The starting design was a 124-residue nanobody directed against replication protein O from Enterobacteriaceae.

Target sequence: MHQQQKKPEQKKPSLSCEQVVEVYHRVLPEAQSIRILTDKRRALIRTFWQKAGKVTQQLDGHKFTLSDWESYLSYIATNCRWMLENRPDQRTGRTWRRKALEYFLNVDVYAKTREGACDDL

Starting nanobody sequence: DVQLVESGGGLVQPGGSLRLSCAYSGSIFSNFWMDWYRQAPGKERELVAGISFEDPDYADSTNYADSVKGRFTISRDSAKNTVYLQMNSLKPEDTAVYYCNADIPGPRGAYDYWGQGTQVTVSS

Computed backbone of the complex, before any changes:
Amino acid sequence: MHQQQKKPEQKKPSLSCEQVVEVYHRVLPEAQSIRILTDKRRALIRTFWQKAGKVTQQLDGHKFTLSDWESYLSYIATNCRWMLENRPDQRTGRTWRRKALEYFLNVDVYAKTREGACDDL
Amino acid sequence: DVQLVESGGGLVQPGGSLRLSCAYSGSIFSNFWMDWYRQAPGKERELVAGISFEDPDYADSTNYADSVKGRFTISRDSAKNTVYLQMNSLKPEDTAVYYCNADIPGPRGAYDYWGQGTQVTVSS
């Protein structure tokens, strides 16, 4: 018999998708905002947290938290301005849209950002 | 990074049809364009058609060179990671090597990734 008669309370969800979006809107007001937290967006956030946690475990020795999310986005706000502006593409004549939540919820973007590969020049 | 592989080229009679495919793989899934370019012998490479990969709340945009409007249709199937170019009412002047291109924004503007090309020949 295991010692789990009083099961651990699920005291807090490990992640609140609403808080993730709140930080996004506050830290990156120049990025495209979202109005609807769809099931697809919730799943993307959860997947990103798991994958980014592997990155932070490797680089920093801890799990990925809301504080890490805020730090990541704050770094972008300062050092990766190209993500937050509509920019002309001289070759094609198109305008690149400023990025939206789904772009930042890509672990490859996160990893490249941590490596400095997305820094403005 | 992004890798691109074209297929579906070949020989076809004037008035015929072909569908080109560009299978793509890579790390960035939104906020980029997939384009078809073509290059005929002795000519510069020219944009034929493009389709955007937008964030979920935005509809994709398409654009076409004037010379192919109404005849060519670009589309994508995200489940197969493939972009298509449906080419109808083909003319001898459509003869070219067709290239798939991924146009992805970055700090220096945009990065271009190119496939190896597929030959389309329209002749009797």

Residues are numbered sequentially along each chain, not by an antibody scheme. All structures and binding changes were computed from predicted interfaces rather than measured.

The nanobody sat over a largely basic stretch of the target. Its Trp33, Asp103, Pro105 and Ala110 gathered around target Trp96, while its Asp35, Asp103 and Asp112 made salt bridges to target Arg91 or Arg94. CDR1 extended to target Lys99, Asn106 and Asp108, CDR2 reached target Gln32, Arg41, Arg97 and Glu102, and the tip of CDR3 rested on target Trp82, Cys118 and Leu121.

## Variant 1: Ser30→Asn

Ser30 in CDR1 only grazed target Tyr103. With asparagine there, predicted affinity was essentially unchanged, and the starting design was retained. Asn30 made the same marginal contact, and a new backbone hydrogen bond from binder Pro107 to target Arg87 brought no evident benefit.

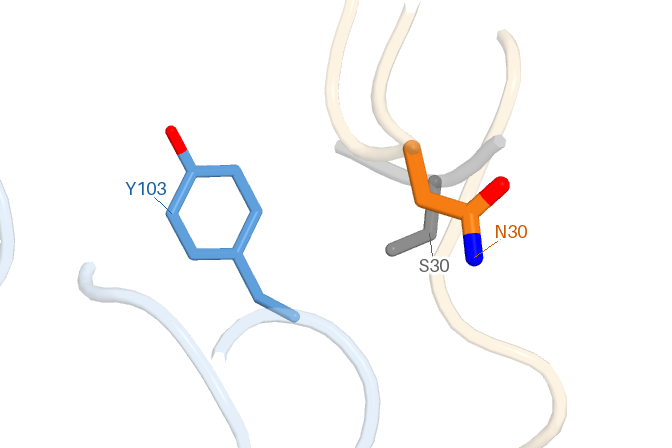
Ser30→Asn beside target Tyr103, with the old side chain in gray, the new one in orange and the target in blue. These views use one predicted model apiece and draw its polar contacts as dashes; the text counts only contacts that most of the models share.

## Variant 2: Ser27→Lys + Asp35→Gln

In CDR1, Ser27 lay against target Asp108 and Asp35 formed a salt bridge with target Arg94. The variant was predicted to bind far worse. It could not be placed reliably on the target, so loss of the Arg94 charge pair is only a plausible explanation.

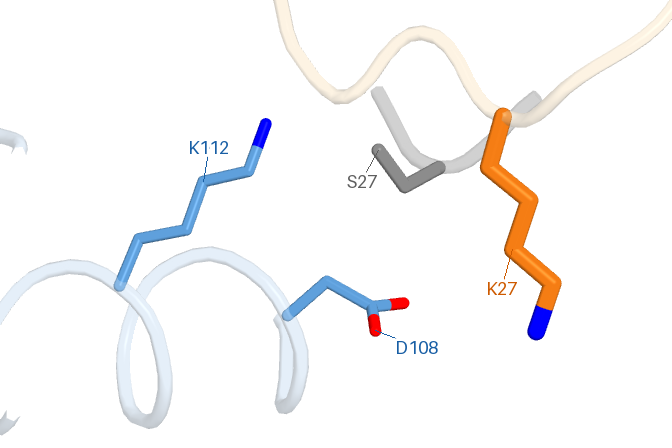
Ser27→Lys with target Asp108 and Lys112.

## Variant 3: Tyr58→Leu + Ala110→Leu

Tyr58 in CDR2 hydrogen-bonded to target Gln32 and leaned on target Arg97, while Ala110 in CDR3 touched target Trp96. Predicted affinity fell sharply, and no dependable binding geometry emerged. Leucine lacks the tyrosine hydroxyl and may be too bulky at position 110, but these effects were not separated.

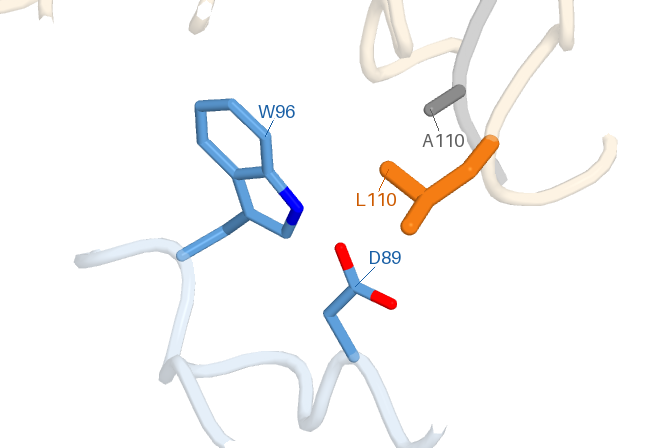
Ala110→Leu with target Asp89 and Trp96.

## Variant 4: Tyr58→Gln + Gly106→Val

Tyr58, the partner of target Gln32 and Arg97, was replaced along with CDR3 Gly106, which brushed target Trp82. The predicted effect was negative, and the placement was too uncertain to assign contacts. Removing the aromatic ring or restricting the flexible glycine backbone could each have contributed.

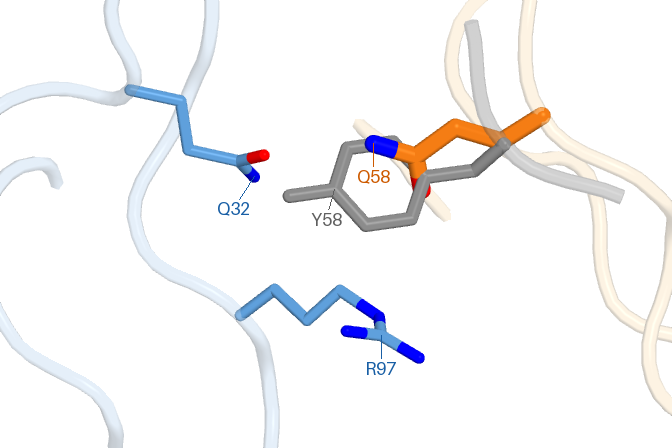
Tyr58→Gln with target Gln32 and Arg97, the variant overlaid on the earlier design's pose.

## Variant 5: Asn31→Asp + Pro56→Ala

Asn31 in CDR1 rested against target Lys99, and Pro56 in CDR2 against target Glu102. Predicted affinity rose, making this the best design so far. Asp31 formed a salt bridge with Lys99, whereas Ala56 had no persistent contact. Binder Phe29 also took over from Ser27 against target Asp108. The new charge pair is a likely reason for the gain, although neither substitution was tested alone.

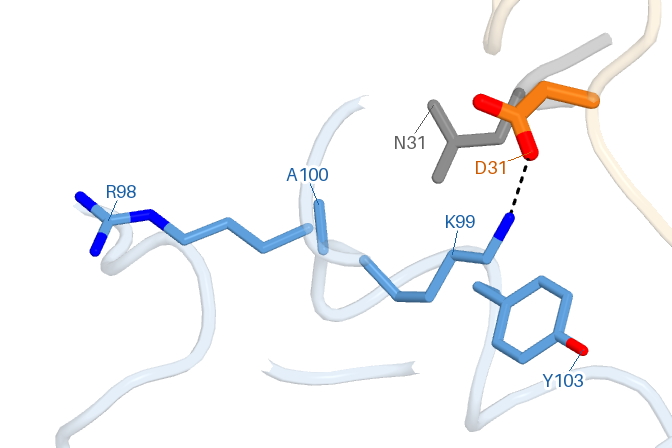
Asn31→Asp with target Arg98, Lys99, Ala100 and Tyr103.

## Variant 6: Asp103→Arg

Asp103 in CDR3 formed salt bridges with target Arg91 and Arg94 and touched target Trp96, but also lay near the like-charged target Asp89. The charge reversal was predicted to improve binding and was carried forward. Arg103 paired with Asp89 and lay along Arg91 and Trp96, despite sharing the charge of Arg91. Pairing with the acidic residue in this basic patch, together with the packing of a longer side chain, apparently outweighed the lost bridges.

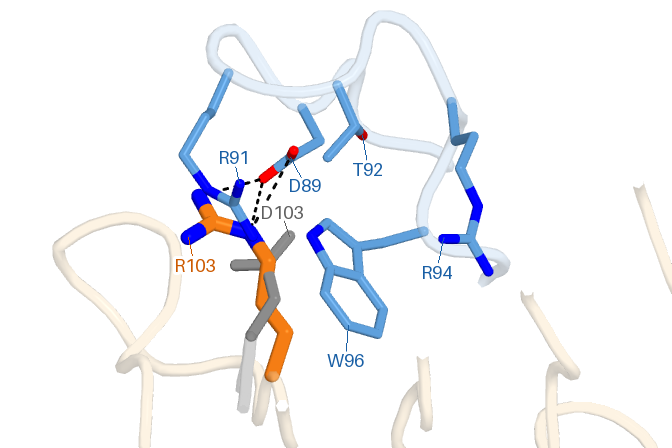
Asp103→Arg among target Asp89, Arg91, Thr92, Arg94 and Trp96.

## Variant 7: Phe29→Val + Arg108→Lys + Gly109→Ala

Phe29 in CDR1 covered target Asn106, Asp108 and Val109. In CDR3, Arg108 touched target Leu121 and the Gly109 backbone hydrogen-bonded to target Arg87. Predicted affinity decreased. Val29 shifted toward target Lys112 and Cys118, Lys108 added a backbone hydrogen bond to target Asp120, and Ala109 lost the Arg87 bond. Binder Arg103 and Ala110 also came off target Trp96, suggesting a less well seated CDR3.

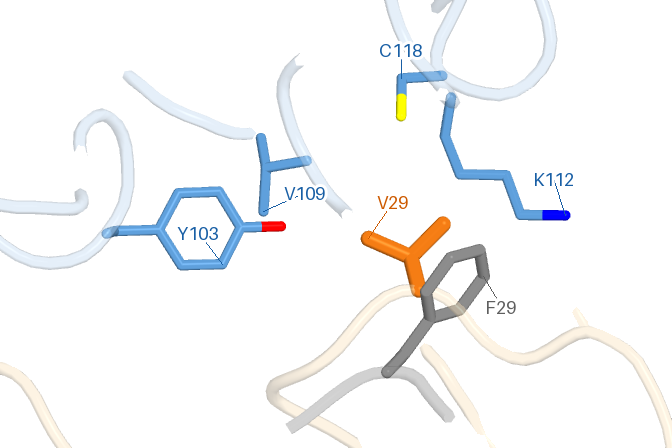
Phe29→Val with target Tyr103, Val109, Lys112 and Cys118, the old binder overlaid on the new pose.

## Variant 8: Ser52→Glu + Gly106→Lys

Ser52 in CDR2 hydrogen-bonded to target Arg94, as the Gly106 backbone did to target Arg87. This pair was predicted to impair binding. Glu52 made no salt bridge with Arg94 despite its complementary charge, and Lys106 only skimmed target Trp82. Loss of the original hydrogen bonds may explain the decline, although the binder's Pro107 backbone picked up Arg87.

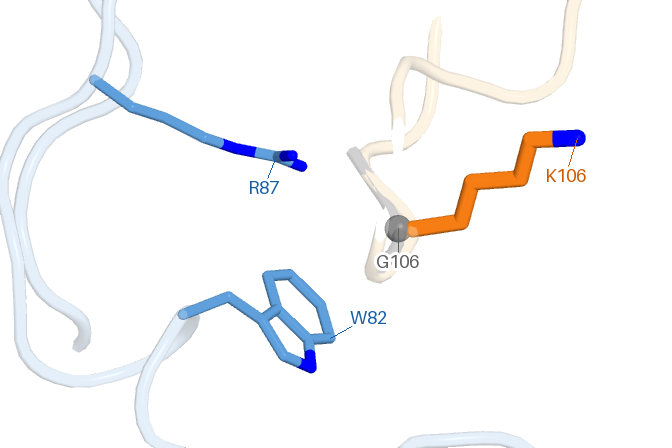
Gly106→Lys with target Trp82 and Arg87.

## Variant 9: Gly109→Ala + Asp112→Met

In CDR3, the Gly109 backbone bonded to target Arg87 and Asp112 formed a salt bridge with target Arg91. The predicted effect was strongly negative. Neither new residue kept its predecessor's interaction, and the hydrogen bonds from binder Asn101 to Arg91 and binder Gly106 to Arg87 also disappeared. The loop probably lost much of its hold on both arginines.

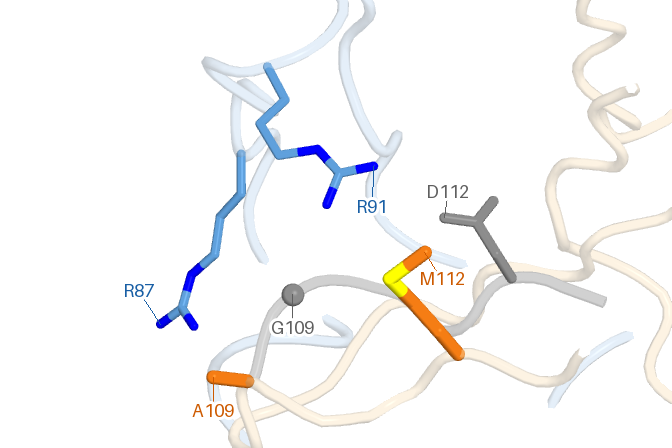
Asp112→Met and Gly109→Ala with target Arg87 and Arg91.

## Variant 10: Ser52→Leu + Asp55→Phe

In CDR2, Ser52 hydrogen-bonded to target Arg94 and Asp55 scarcely reached target Gln32. Predicted affinity stayed about level, so neither substitution was kept. Phe55 settled against target Glu102 and Tyr103, while Leu52 grazed target Arg97. Binder Asp31 lost its salt bridge to target Lys99, which may have offset the new packing.

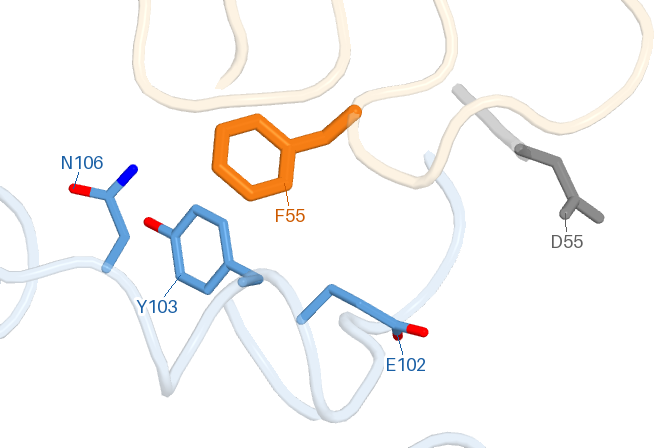
Asp55→Phe with target Glu102, Tyr103 and Asn106, the old binder overlaid on the new pose.

## Variant 11: Asp55→Phe + Arg103→Leu + Ile104→Val

Arg103 paired with target Asp89 and lay against target Arg91 and Trp96. Asp55 and Ile104 made only glancing contacts, with target Gln32 and Trp96 respectively. Predicted affinity fell steeply. Phe55 touched target Tyr103, Val104 had no stable partner, and Leu103 retained only Trp96. Loss of the Asp89 salt bridge is a reasonable explanation, consistent with variant 6, though not isolated here.

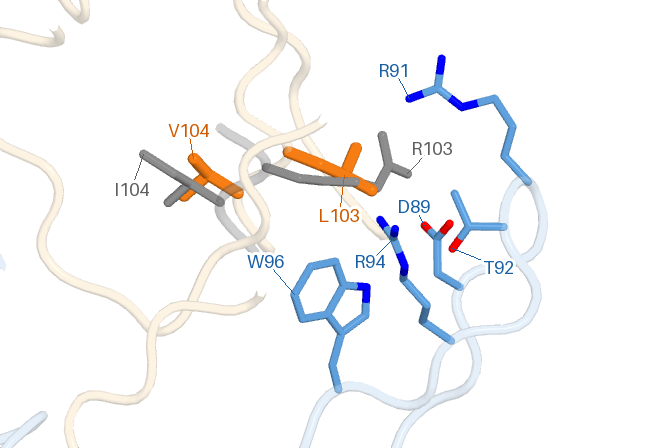
Arg103→Leu and Ile104→Val with target Asp89, Arg91, Thr92, Arg94 and Trp96.

## Variant 12: Asn101→Arg + Ala110→Val

Within CDR3, Asn101 hydrogen-bonded to target Arg91 and Ala110 sat against target Trp96. The variant was predicted to bind much worse, and its orientation was unresolved. Arg101 may have been repelled by Arg91, or Val110 may have crowded Trp96, as leucine possibly did in variant 3.

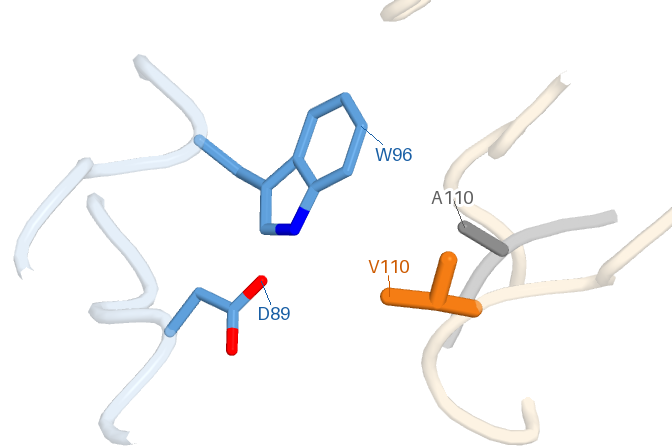
Ala110→Val with target Asp89 and Trp96.

## Variant 13: Ser30→Arg + Ala56→Val

Ser30 lay at the fringe of target Glu102 and Tyr103, and Ala56 touched Glu102 in the best design so far. The predicted effect was neutral, and that design stood. Arg30 packed against both target residues, but Val56 made only faint contacts and binder Phe29 left target Asn106. Gains and losses seem to have balanced.

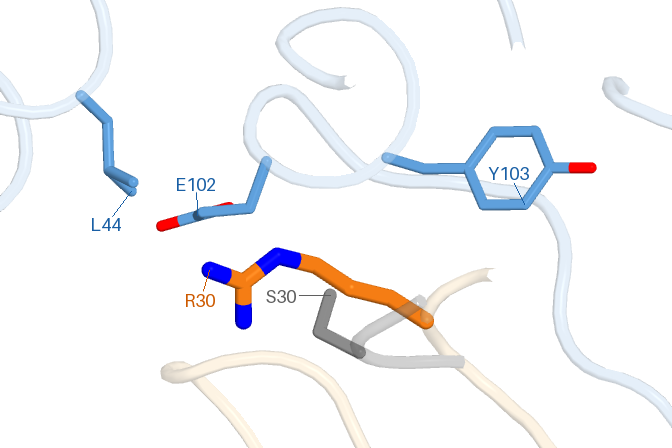
Ser30→Arg with target Leu44, Glu102 and Tyr103.

## Variant 14: Asp31→Ser + Ala56→Leu + Asp112→Gln

Asp31 and Asp112 formed salt bridges with target Lys99 and Arg91 respectively, and Ala56 touched target Glu102. Together the substitutions were predicted to impair binding. Both bridges vanished, as did the hydrogen bonds from binder Tyr37 and Asn101 to Arg91. Added packing, including Leu56 against target Lys40, apparently could not make up for the neutralized aspartates.

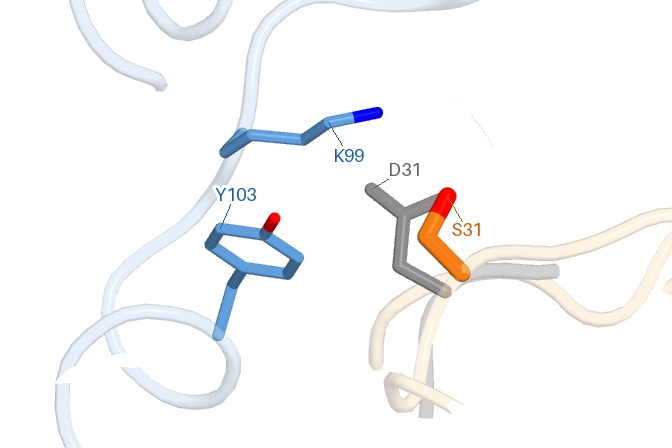
Asp31→Ser with target Lys99 and Tyr103.

## Variant 15: Ser30→Asn + Pro105→Asp

Ser30 lightly contacted target Glu102 and Tyr103, while Pro105 in CDR3 lay against target Trp82 and Trp96. Predicted affinity increased, and both substitutions were carried forward. Asp105 kept the tryptophan contacts and added salt bridges to target Arg87 and Lys99, although binder Gly106 and Gly109 lost their backbone bonds to Arg87. Asn30 hydrogen-bonded to Tyr103. Its neutral result in variant 1 hints that Asp105 mattered more, but it lacked that bond then and may have contributed here.

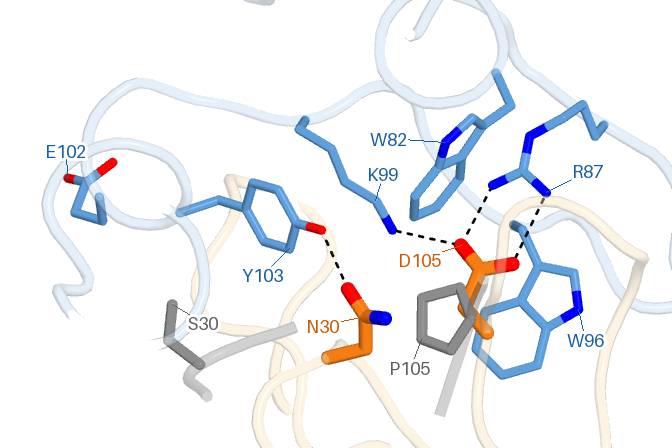
Pro105→Asp and Ser30→Asn with target Trp82, Arg87, Trp96, Lys99, Glu102 and Tyr103.

## Variant 16: Phe32→His + Ser52→Leu + Asp55→Leu

Phe32 in CDR1 just reached target Trp96, and by this stage neither Ser52 nor Asp55 had a stable target contact. The variant was predicted to bind better and became the best design so far. His32 and Leu52 only brushed Trp96, whereas Leu55 packed against target Tyr103 and Asn106. Exchanging an unpaired charge for a hydrophobic contact plausibly helped, even as binder Tyr58 left target Arg97, but the individual contributions remain unknown.

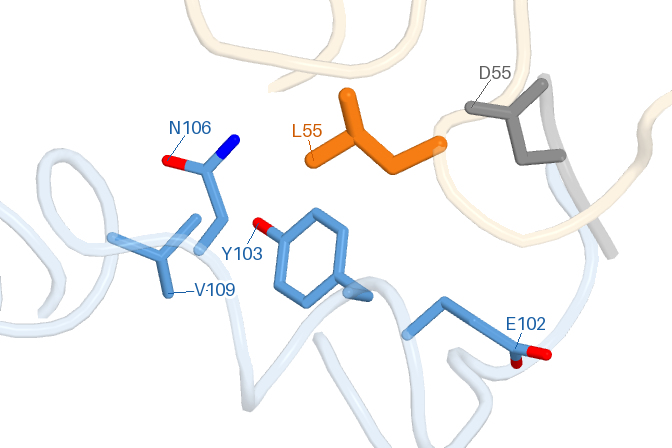
Asp55→Leu with target Glu102, Tyr103, Asn106 and Val109.

## Variant 17: Phe29→Arg + Asn30→Ser + Pro107→His

Phe29 lay across target Asp108, Val109 and Lys112, Asn30 hydrogen-bonded to target Tyr103, and Pro107 rested on target Trp82 and Cys118. A large decrease in predicted affinity followed. Arg29 and Ser30 were mostly disengaged, and His107 kept only Trp82. Binder Asp105 also lost both salt bridges, suggesting that the disturbance spread beyond the substituted positions.

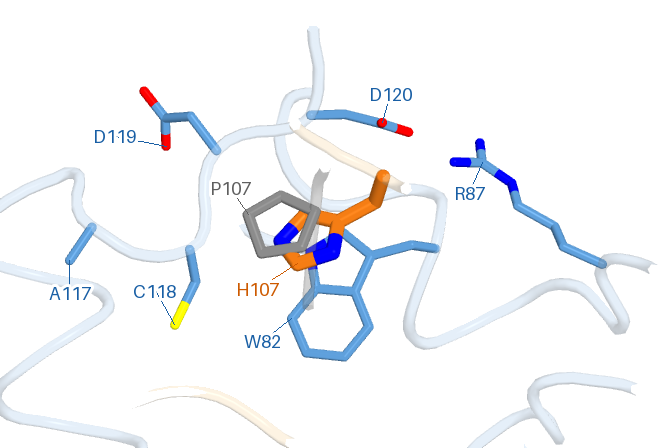
Pro107→His with target Trp82, Arg87 and Ala117 through Asp120.

## Final design and target preferences

Variant 16 was the best design overall and was predicted to bind far better than the start. It carried Ser30→Asn + Asn31→Asp + Phe32→His + Ser52→Leu + Asp55→Leu + Pro56→Ala + Asp103→Arg + Pro105→Asp, and its interface was modelled with confidence.

Final nanobody sequence: DVQLVESGGGLVQPGGSLRLSCAYSGSIFNDHWMDWYRQAPGKERELVAGILFELADYADSTNYADSVKGRFTISRDSAKNTVYLQMNSLKPEDTAVYYCNARIDGPRGAYDYWGQGTQVTVSS

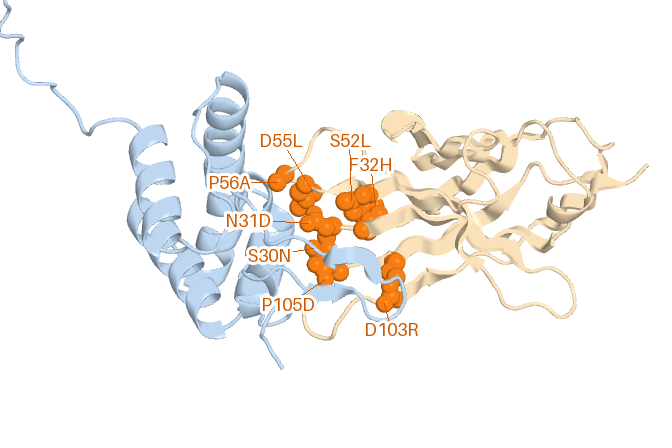
The final complex, with the target in pale blue, the binder in pale orange and side chains that differ from the start as orange spheres.

The predictions favored charges matched to individual target residues. Binder aspartates suited position 31 (target Lys99), position 35 (target Arg94), position 105 (target Arg87 and Lys99) and position 112 (target Arg91), with binder Tyr37 and Asn101 adding hydrogen bonds to Arg91. Binder position 103 instead favored arginine, facing target Asp89, and this was the only gain traced to a single substitution.

Around these charges, the favored interface placed binder Trp33 and a small Ala110 on target Trp96, and binder Pro107 on target Trp82 and Cys118. The helical surface from target Tyr103 to Lys112 was met by the binder's aromatic Phe29, hydrogen-bonding Asn30 and hydrophobic Leu55.

The predictions argued against neutralizing binder Asp31, Asp35 or Asp112, replacing Phe29, Tyr58 or Arg103, putting a positive charge at position 101, and enlarging Gly106, Gly109 or Ala110. Each of these cautions came from combined substitutions, so it marks a likely risk rather than an isolated effect.